A tryptophan, its broad indole ring offered from a β-strand, was the most distinctive residue of this site. It belonged to a DUF2007 domain-containing protein from Burkholderia, the target for a 93-residue minibinder. All structures and effects on binding described here were computed predictions, and none was measured.

Target sequence: MKVDIVYPDRMVWVIAEESKVTVVMALDDFADAGYSVKARTLGIALDSSLGYVEIPCSRQQAENILTHIGWDLSRLHVHYH

Starting binder: QEVELLLLARFFRHELVREARRRIPLGDGRPRYVTIYIFRIPNKDPFGPPKYLVIIEVRLGDHQIIFLFRNVDENEIPDLERKPRRQVERLEQ

A model of the two together, with the target as the first chain:
């Protein structure tokens, strides 16, 4: 899985080559990030209580994605529920 | 597993206001099909303007590209069509 940032709009591209799917989101819409250990998903909370994006991945993959886009890992919330 | 990325893009159950299929020209005017979903976001501020979640799906052969735009004002929706055009052109290279 690849994650890239495309300028000038700061669009984050999450490229799942094996699934032949790409999800494109504005980085400025990211409000929070969490990893669910139970679901094994990276959750990116968008700038409202009304939605977030879940990406199935390992915790290491989640940390790699967030580091690549410049998200501070100290702001990654890990959920054990 | 291949479809789970999209299925795990969780959208709270917003009201679907519009679903439209459009042909968007790329480069020298060759059209591609896109599907535009417009959801109204429940408004926590009853005095504020309505806000929208706009999802644009582009299919390029067997590849699927999903654009997510949040907090969209109604007057911004027409311009969102142009963003997928530029991004799609990059992928065709």
């Amino acid at each position: 899985m690849k994650v890239d940032i495309v300028y000038p709009d700061r669009m984050v591209w999450v490229i799942a080559e094996e699934s032949k799917v790409t999800v494109v989101m504005a980085l400025d819409d990211f409000a929070d990030a969490g990893y669910s250990v139970k679901a094994r998903t990276l959750g990116i909370a968008l700038d409202s209580s009304l939605g977030y994006v879940e990406i199935p991945c390992s915790r290491q993959q989640a940390e790699n994605i967030l580091t690549h886009i410049g998200w501070d890992l100290s702001r990654l919330h890990v959920h054990y529920h | 597993q291949e479809v789970e990325l999209l299925l795990l893009a969780r959208f709270f159950r917003h009201e679907l206001v519009r679903e439209a299929r459009r042909r968007i020209p790329l480069g020298d005017g060759r059209p591609r099909y896109v599907t535009i979903y417009i959801f109204r976001i429940p408004n926590k501020d009853p005095f504020g303007p309505p806000k929208y979640l706009v999802i644009i799906e582009v299919r390029l052969g067997d590849h699927q590209i999903i654009f997510l735009f949040r907090n969209v004002d109604e007057n911004e929706i027409p311009d969102l069509e142009r963003k997928p055009r530029r991004q799609v052109e990059r992928l065709e290279q």

In the starting model, the binder's fifth strand paired with target K20, T22 and V24 through backbone hydrogen bonds. Binder Q87 and L91, on a helix, met the tryptophan, target W13, while binder R70 lay against target D29, L46 and D47. At each step, a script mutated the template, meaning the best binder so far, and the variant was compared with it.

## Step 1: R10N+I65K

As far as binding the target went, R10N+I65K was predicted to be detrimental. Binder R10 had hydrogen-bonded to target Y52 and formed a salt bridge with E54, while binder I65 rested against target T22. Asparagine lacks arginine's reach and charge, and lysine puts a charge where a hydrocarbon had been. Either could have hurt, but the variant could not be placed reliably on the target. The starting design remained the template.

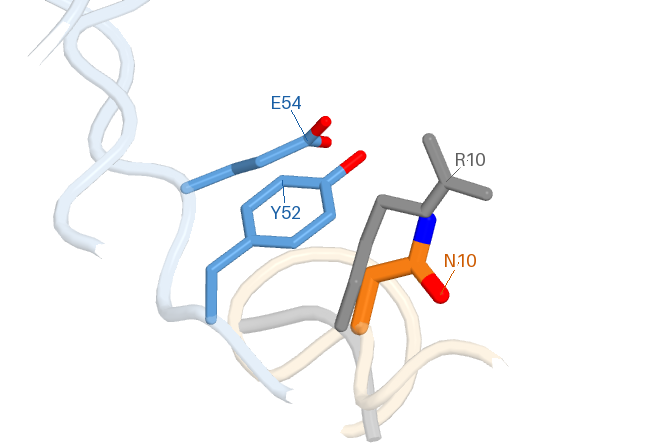
R10N beside target Y52 and E54, with the old side chain gray, the new one orange and target residues blue. Each close-up shows one of several predicted models, with close polar atoms joined by dashes; the text goes by what most predictions agree on, which may be fewer bonds.

## Step 2: R22D

For R22D, the predicted effect on binding was essentially nil. Position 22, on the binder's second strand, had no lasting target contact with either charge. The binder shifted, and its R70 gained a salt bridge to target D29, but the mutation was not kept.

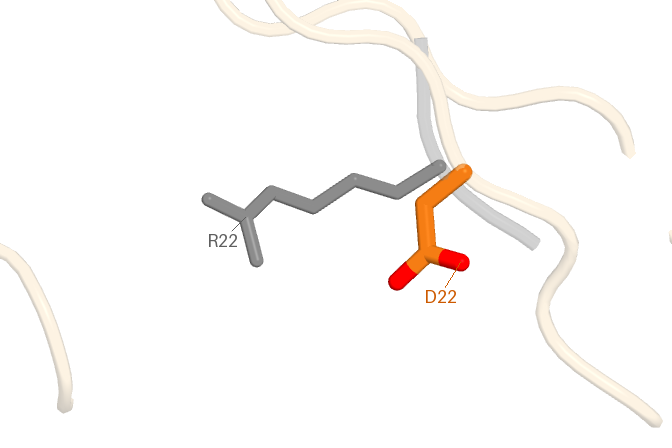
R22D, with the old binder overlaid on the new pose and no target residue nearby.

## Step 3: I66P+R70I

Under I66P+R70I, predicted affinity moved downward. Binder I66 had shared backbone hydrogen bonds with target T22 and V24. Proline has no amide hydrogen to donate and fits poorly within a strand, making it a plausible culprit. However, isoleucine also replaced an arginine beside acidic target D29 and D47, and no dependable pose emerged to clarify matters. The pair was dropped.

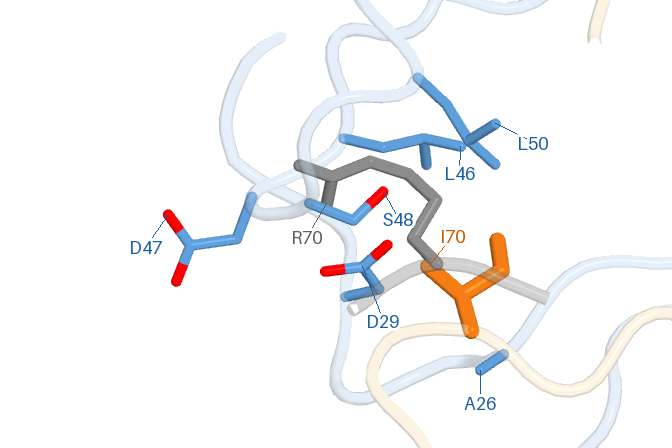
R70I near target D29, L46, D47 and L50.

## Step 4: Q64T

Should the binder carry Q64T, the model suggested, its affinity would rise. Both residues made the same backbone hydrogen bonds with target K20 and T22. Threonine is β-branched and favors extended conformations, so it may have steadied the pairing strand. The pose also adjusted, bringing binder R10 against target G51 and binder R70 against target L50. Q64T entered the template.

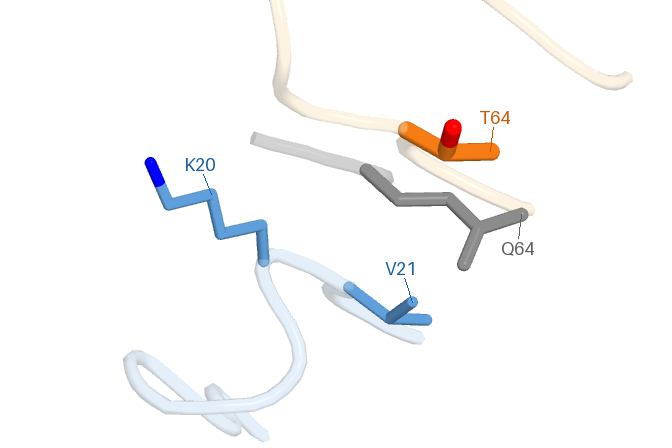
Q64T beside target K20 and V21.

## Step 5: L6R+L91K

Predicted engagement of the target by the L6R+L91K variant intensified greatly. Binder L91 had touched only target W13. Lysine kept that contact, extended to V6 and formed a salt bridge with D4. Its hydrocarbon stem and charged tip suited a greasy patch bordered by an acid. Binder K83 and Q87 also gained polar contacts with target D9.

In a binder loop, L6 had leaned on target E54, whereas R6 only grazed target Y52. The contacts therefore pointed toward K91, although this step could not separate the mutations. Both were carried forward.

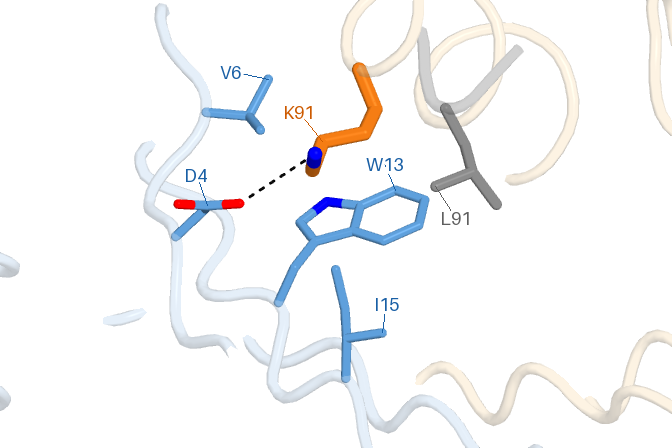
L91K among target D4, V6, W13 and I15.

## Step 6: E4A

Relative to the template, E4A seemed to leave predicted complex formation unaffected. Binder E4, in a loop, had only brushed target E54, and alanine made no regular contact. Removing an acid near another acid might have relieved repulsion, but so marginal an encounter apparently mattered little. E4 stayed.

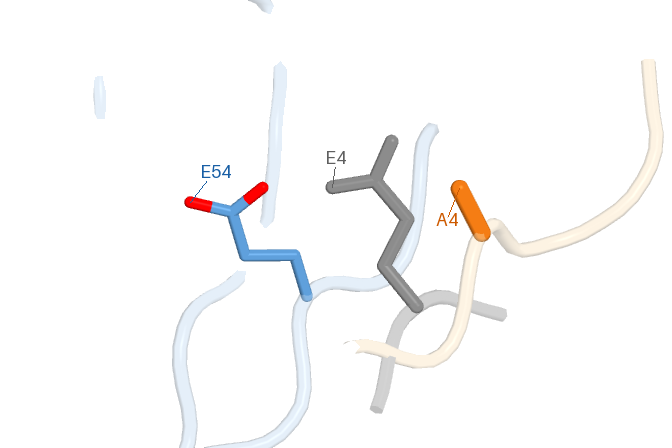
E4A near target E54.

## Step 7: E2Y+R90K

For target binding, E2Y+R90K was predicted to be strongly detrimental. Binder R90, on the helix, had touched target P8 and formed a salt bridge with D9. Lysine preserved the charge but neither contact. Binder Y2 lost the faint contacts E2 had made with target S19 and P56, and the pose moved. The blame could not be apportioned, and both mutations were discarded.

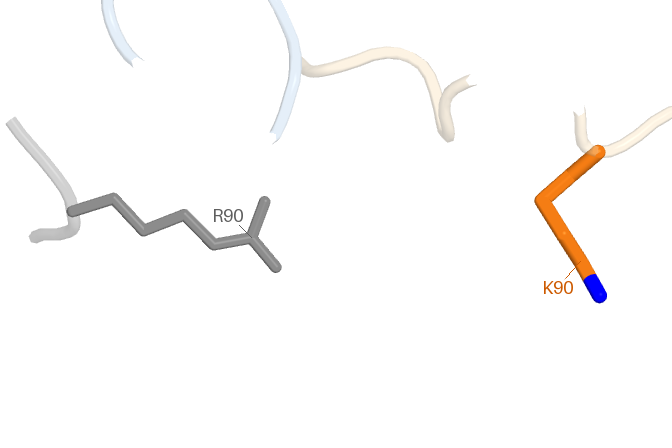
R90K, with the old binder overlaid on the new pose and no target residue nearby.

## Step 8: R70K

R70K had an unfavorable predicted effect on binding. The arginine, in the loop after the pairing strand, had hydrogen-bonded to the backbone of target D29 and L46. Lysine lost those bonds, though it touched target D29 and L50 and formed a salt bridge with D47. Binder L68 also lost contact with target V23. Positive charge alone was evidently not enough here, and R70 was retained.

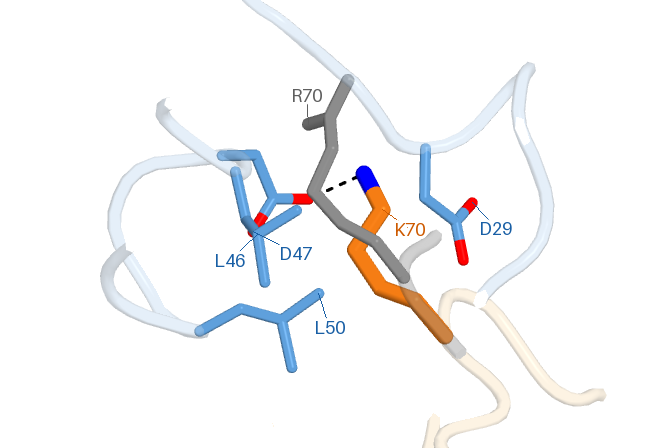
R70K among target D29, L46, D47 and L50.

## Step 9: H63F+R90L

With H63F+R90L, predicted affinity moved sharply downward. Binder H63, on the pairing strand, had lain against target K20 and V21 and hydrogen-bonded to T22. Phenylalanine cannot make that side-chain bond, and in a displaced pose it met target A16, C57, Q61 and I65 instead. Binder L90 gave up arginine's contacts with target P8 and D9 and found no others. The template was unchanged.

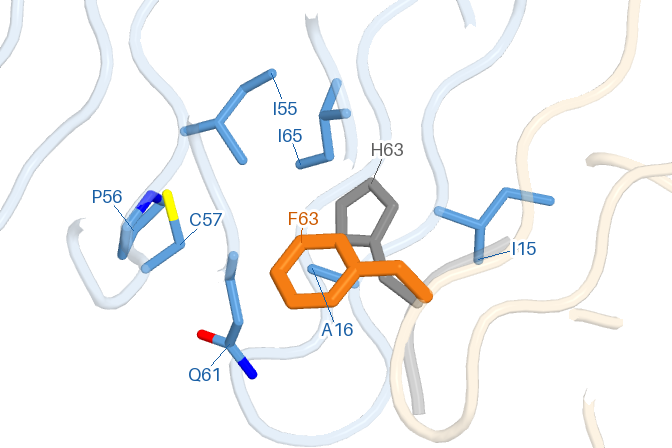
H63F near target A16, C57, Q61 and I65, with the old binder overlaid on the new pose.

## Step 10: H63I

A binder carrying H63I was expected to suffer a steep fall in affinity. Isoleucine kept none of histidine's contacts with target K20, V21 and T22, and the binder moved. This single mutation suggested that H63F could have sufficed for the previous loss. Both replacements were nonpolar, so histidine's hydrogen bond probably helped position the strand. H63 stayed.

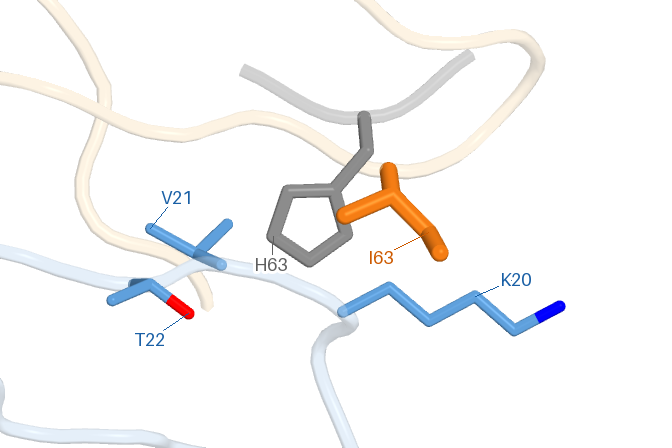
H63I beside target K20, V21 and T22.

## Step 11: R13N

Modelled engagement of the target by the R13N variant waned markedly. Neither residue at this binder loop position made persistent contact with the target. Elsewhere, binder R70 lost its hydrogen bond to the backbone of target D29, and binder K83 its salt bridge to target D9. The contacts did not explain how the mutation caused this. It was rejected.

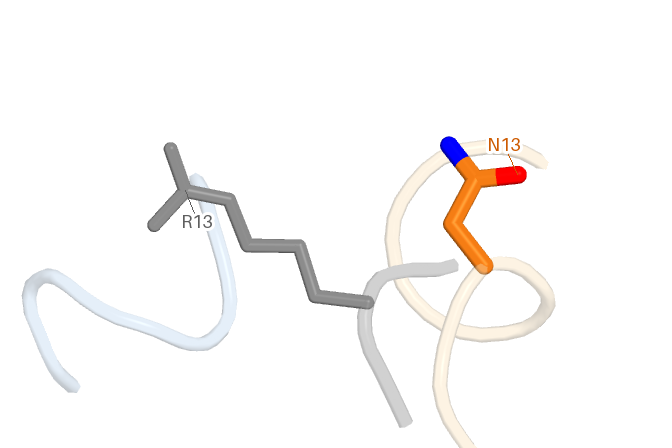
R13N, with the old binder overlaid on the new pose and no target residue nearby.

## Step 12: K91W

Compared with the template, K91W seemed in the model to strongly disfavor complex formation. Tryptophan still touched target W13, but lost lysine's contact with V6 and its salt bridge to D4, and the pose changed. Leucine, too, had reached only W13. Hydrophobic bulk thus appeared a poor substitute for a flexible chain ending in a positive charge. K91 was kept.

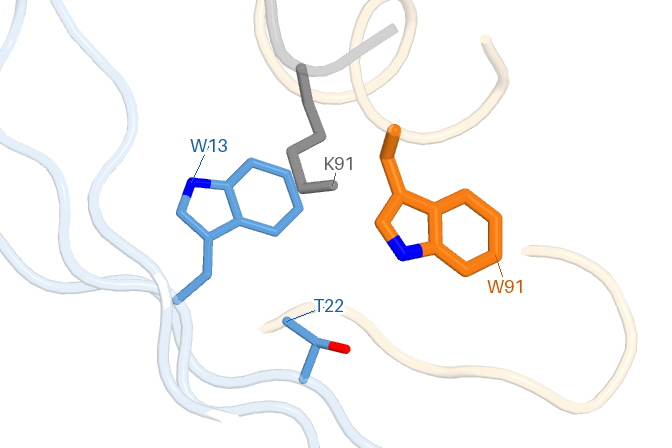
K91W near target W13 and T22, with the old binder overlaid on the new pose.

## Step 13: R70S+R90L

Where binding was concerned, R70S+R90L was predicted to be beneficial. Binder S70 kept the backbone hydrogen bond and contact with target D29, while giving up arginine's reach to L46. Binder K44 gained a salt bridge with target D47, perhaps because the smaller serine left room. Binder L90 exchanged target P8 and D9 for V6, a natural nonpolar partner.

R90L had also appeared in step 9, without that contact, so its value may have depended on the pose. Neither mutation was tried alone, and both joined the template.

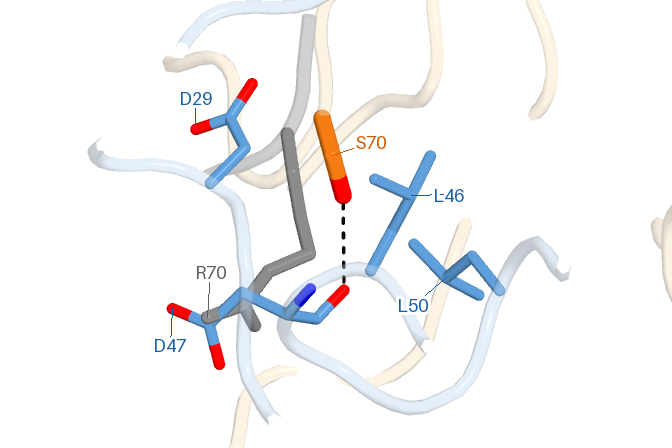
R70S near target D29, L46, D47 and L50.

## Step 14: Q1N+I41L

Q1N+I41L had no appreciable effect on predicted binding. Neither original residue had held a target contact. Binder N1 now skimmed target P56, and L41, on the third strand, met target L50. That nonpolar contact may have been offset by binder E2 approaching the like-charged target E18. Neither mutation was adopted.

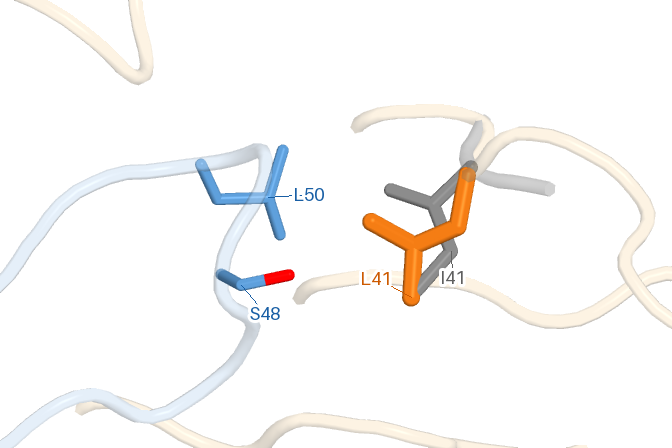
I41L near target S48 and L50.

## Step 15: E2P

Under E2P, predicted affinity hardly moved. Position 2 stayed clear of the target with either residue, and this terminal loop apparently tolerated proline. The salt bridge between binder K44 and target D47 disappeared, suggesting that it was dispensable. The template stood.

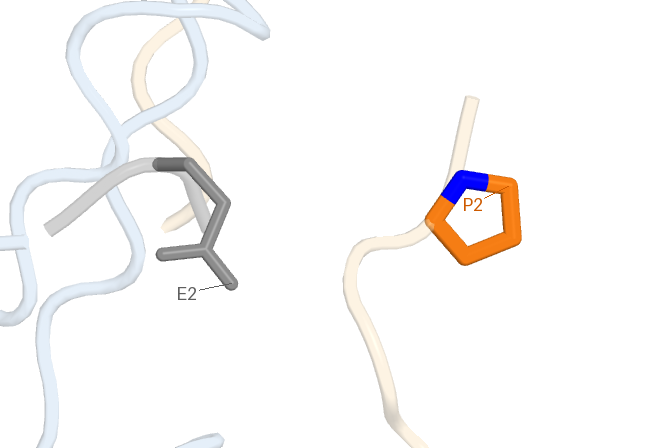
E2P, with the old binder overlaid on the new pose and no target residue nearby.

## Step 16: L7I+I66L

With L7I+I66L, the binder's affinity was expected to hold steady. Binder L7 had nestled against target V23 and V53, whereas isoleucine only brushed target Y52, V53 and E54. Binder L66 preserved the backbone hydrogen bonds with target T22 and V24, as expected of a residue that retains its amide hydrogen. The swaps were tolerated but not kept.

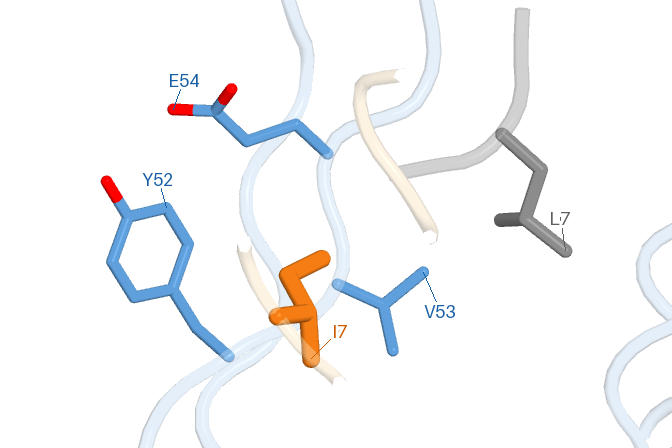
L7I near target Y52, V53 and E54, with the old binder overlaid on the new pose.

## Step 17: I66L+E81K

Predicted engagement by the I66L+E81K variant weakened greatly. Binder L66 again maintained the strand pairing, and its earlier tolerance cast suspicion on E81K. Position 81 did not touch the target with either charge, but further along its helix, Q87 lost target D9 and M11, and K91 lost contact with target D4. The charge reversal may have disturbed the helix's placement. The pair was discarded.

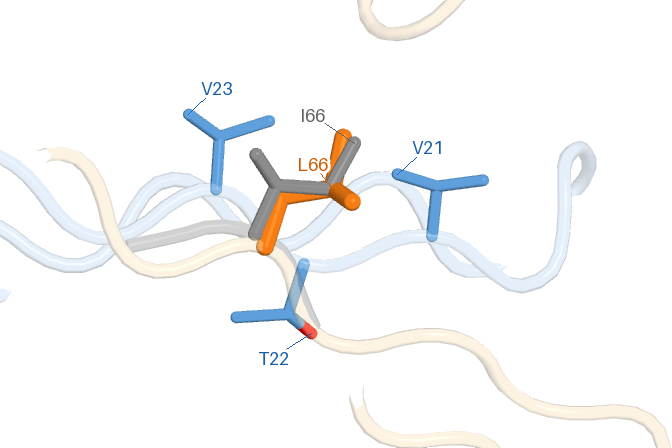
I66L beside target V21, T22 and V23.

## Step 18: I41A+F67V

Against the template, I41A+F67V was predicted to disfavor complex formation heavily. Binder F67 had spanned target W13 and V24, but the shorter valine reached only V24. The pose slid, and binder I65 left target T22. Losing the aromatic contact was a plausible cause, although I41A, which touched no target residue, could have loosened the binder's own packing. Neither was retained.

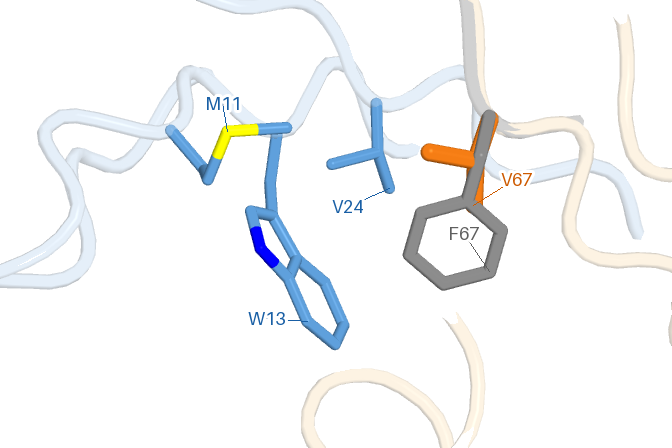
F67V near target M11, W13 and V24.

## The resulting binder and its target

The best design was the template from step 13, carrying L6R+Q64T+R70S+R90L+L91K. Its interface was modelled with confidence, and it was predicted to bind far better than the start.

Final binder: QEVELRLLARFFRHELVREARRRIPLGDGRPRYVTIYIFRIPNKDPFGPPKYLVIIEVRLGDHTIIFLFSNVDENEIPDLERKPRRQVELKEQ

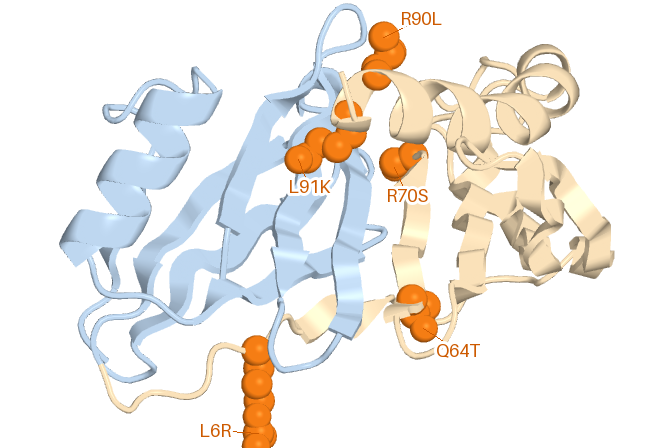
The final complex, with the target pale blue, the binder pale orange and side chains differing from the start as orange spheres.

The predictions favored a binder built around strand pairing, with positions 64, 66 and 68 hydrogen-bonded to the backbone of target K20, T22 and V24. Threonine suited position 64, and isoleucine or leucine served at 66. Position 63 called for histidine's polar ring near target T22, next to the salt bridge from binder D62 to target K20. Large nonpolar side chains at binder 67, 68 and 69 covered target W13 and V24, V23 and M25, and M11, respectively.

On the helix, the predictions favored lysine at 91, spanning target W13, V6 and D4, with binder Q87 hydrogen-bonded to target D9. Leucine at 90, against target V6, was favored together with serine at 70, against target D29.

They argued against nonpolar replacements at binder 63, tryptophan at 91, lysine at 70 and asparagine at 13. On the weaker evidence of paired mutations, they also discouraged proline in the pairing strand, shrinking F67, giving up R10 or I65, and reversing the charge of E81.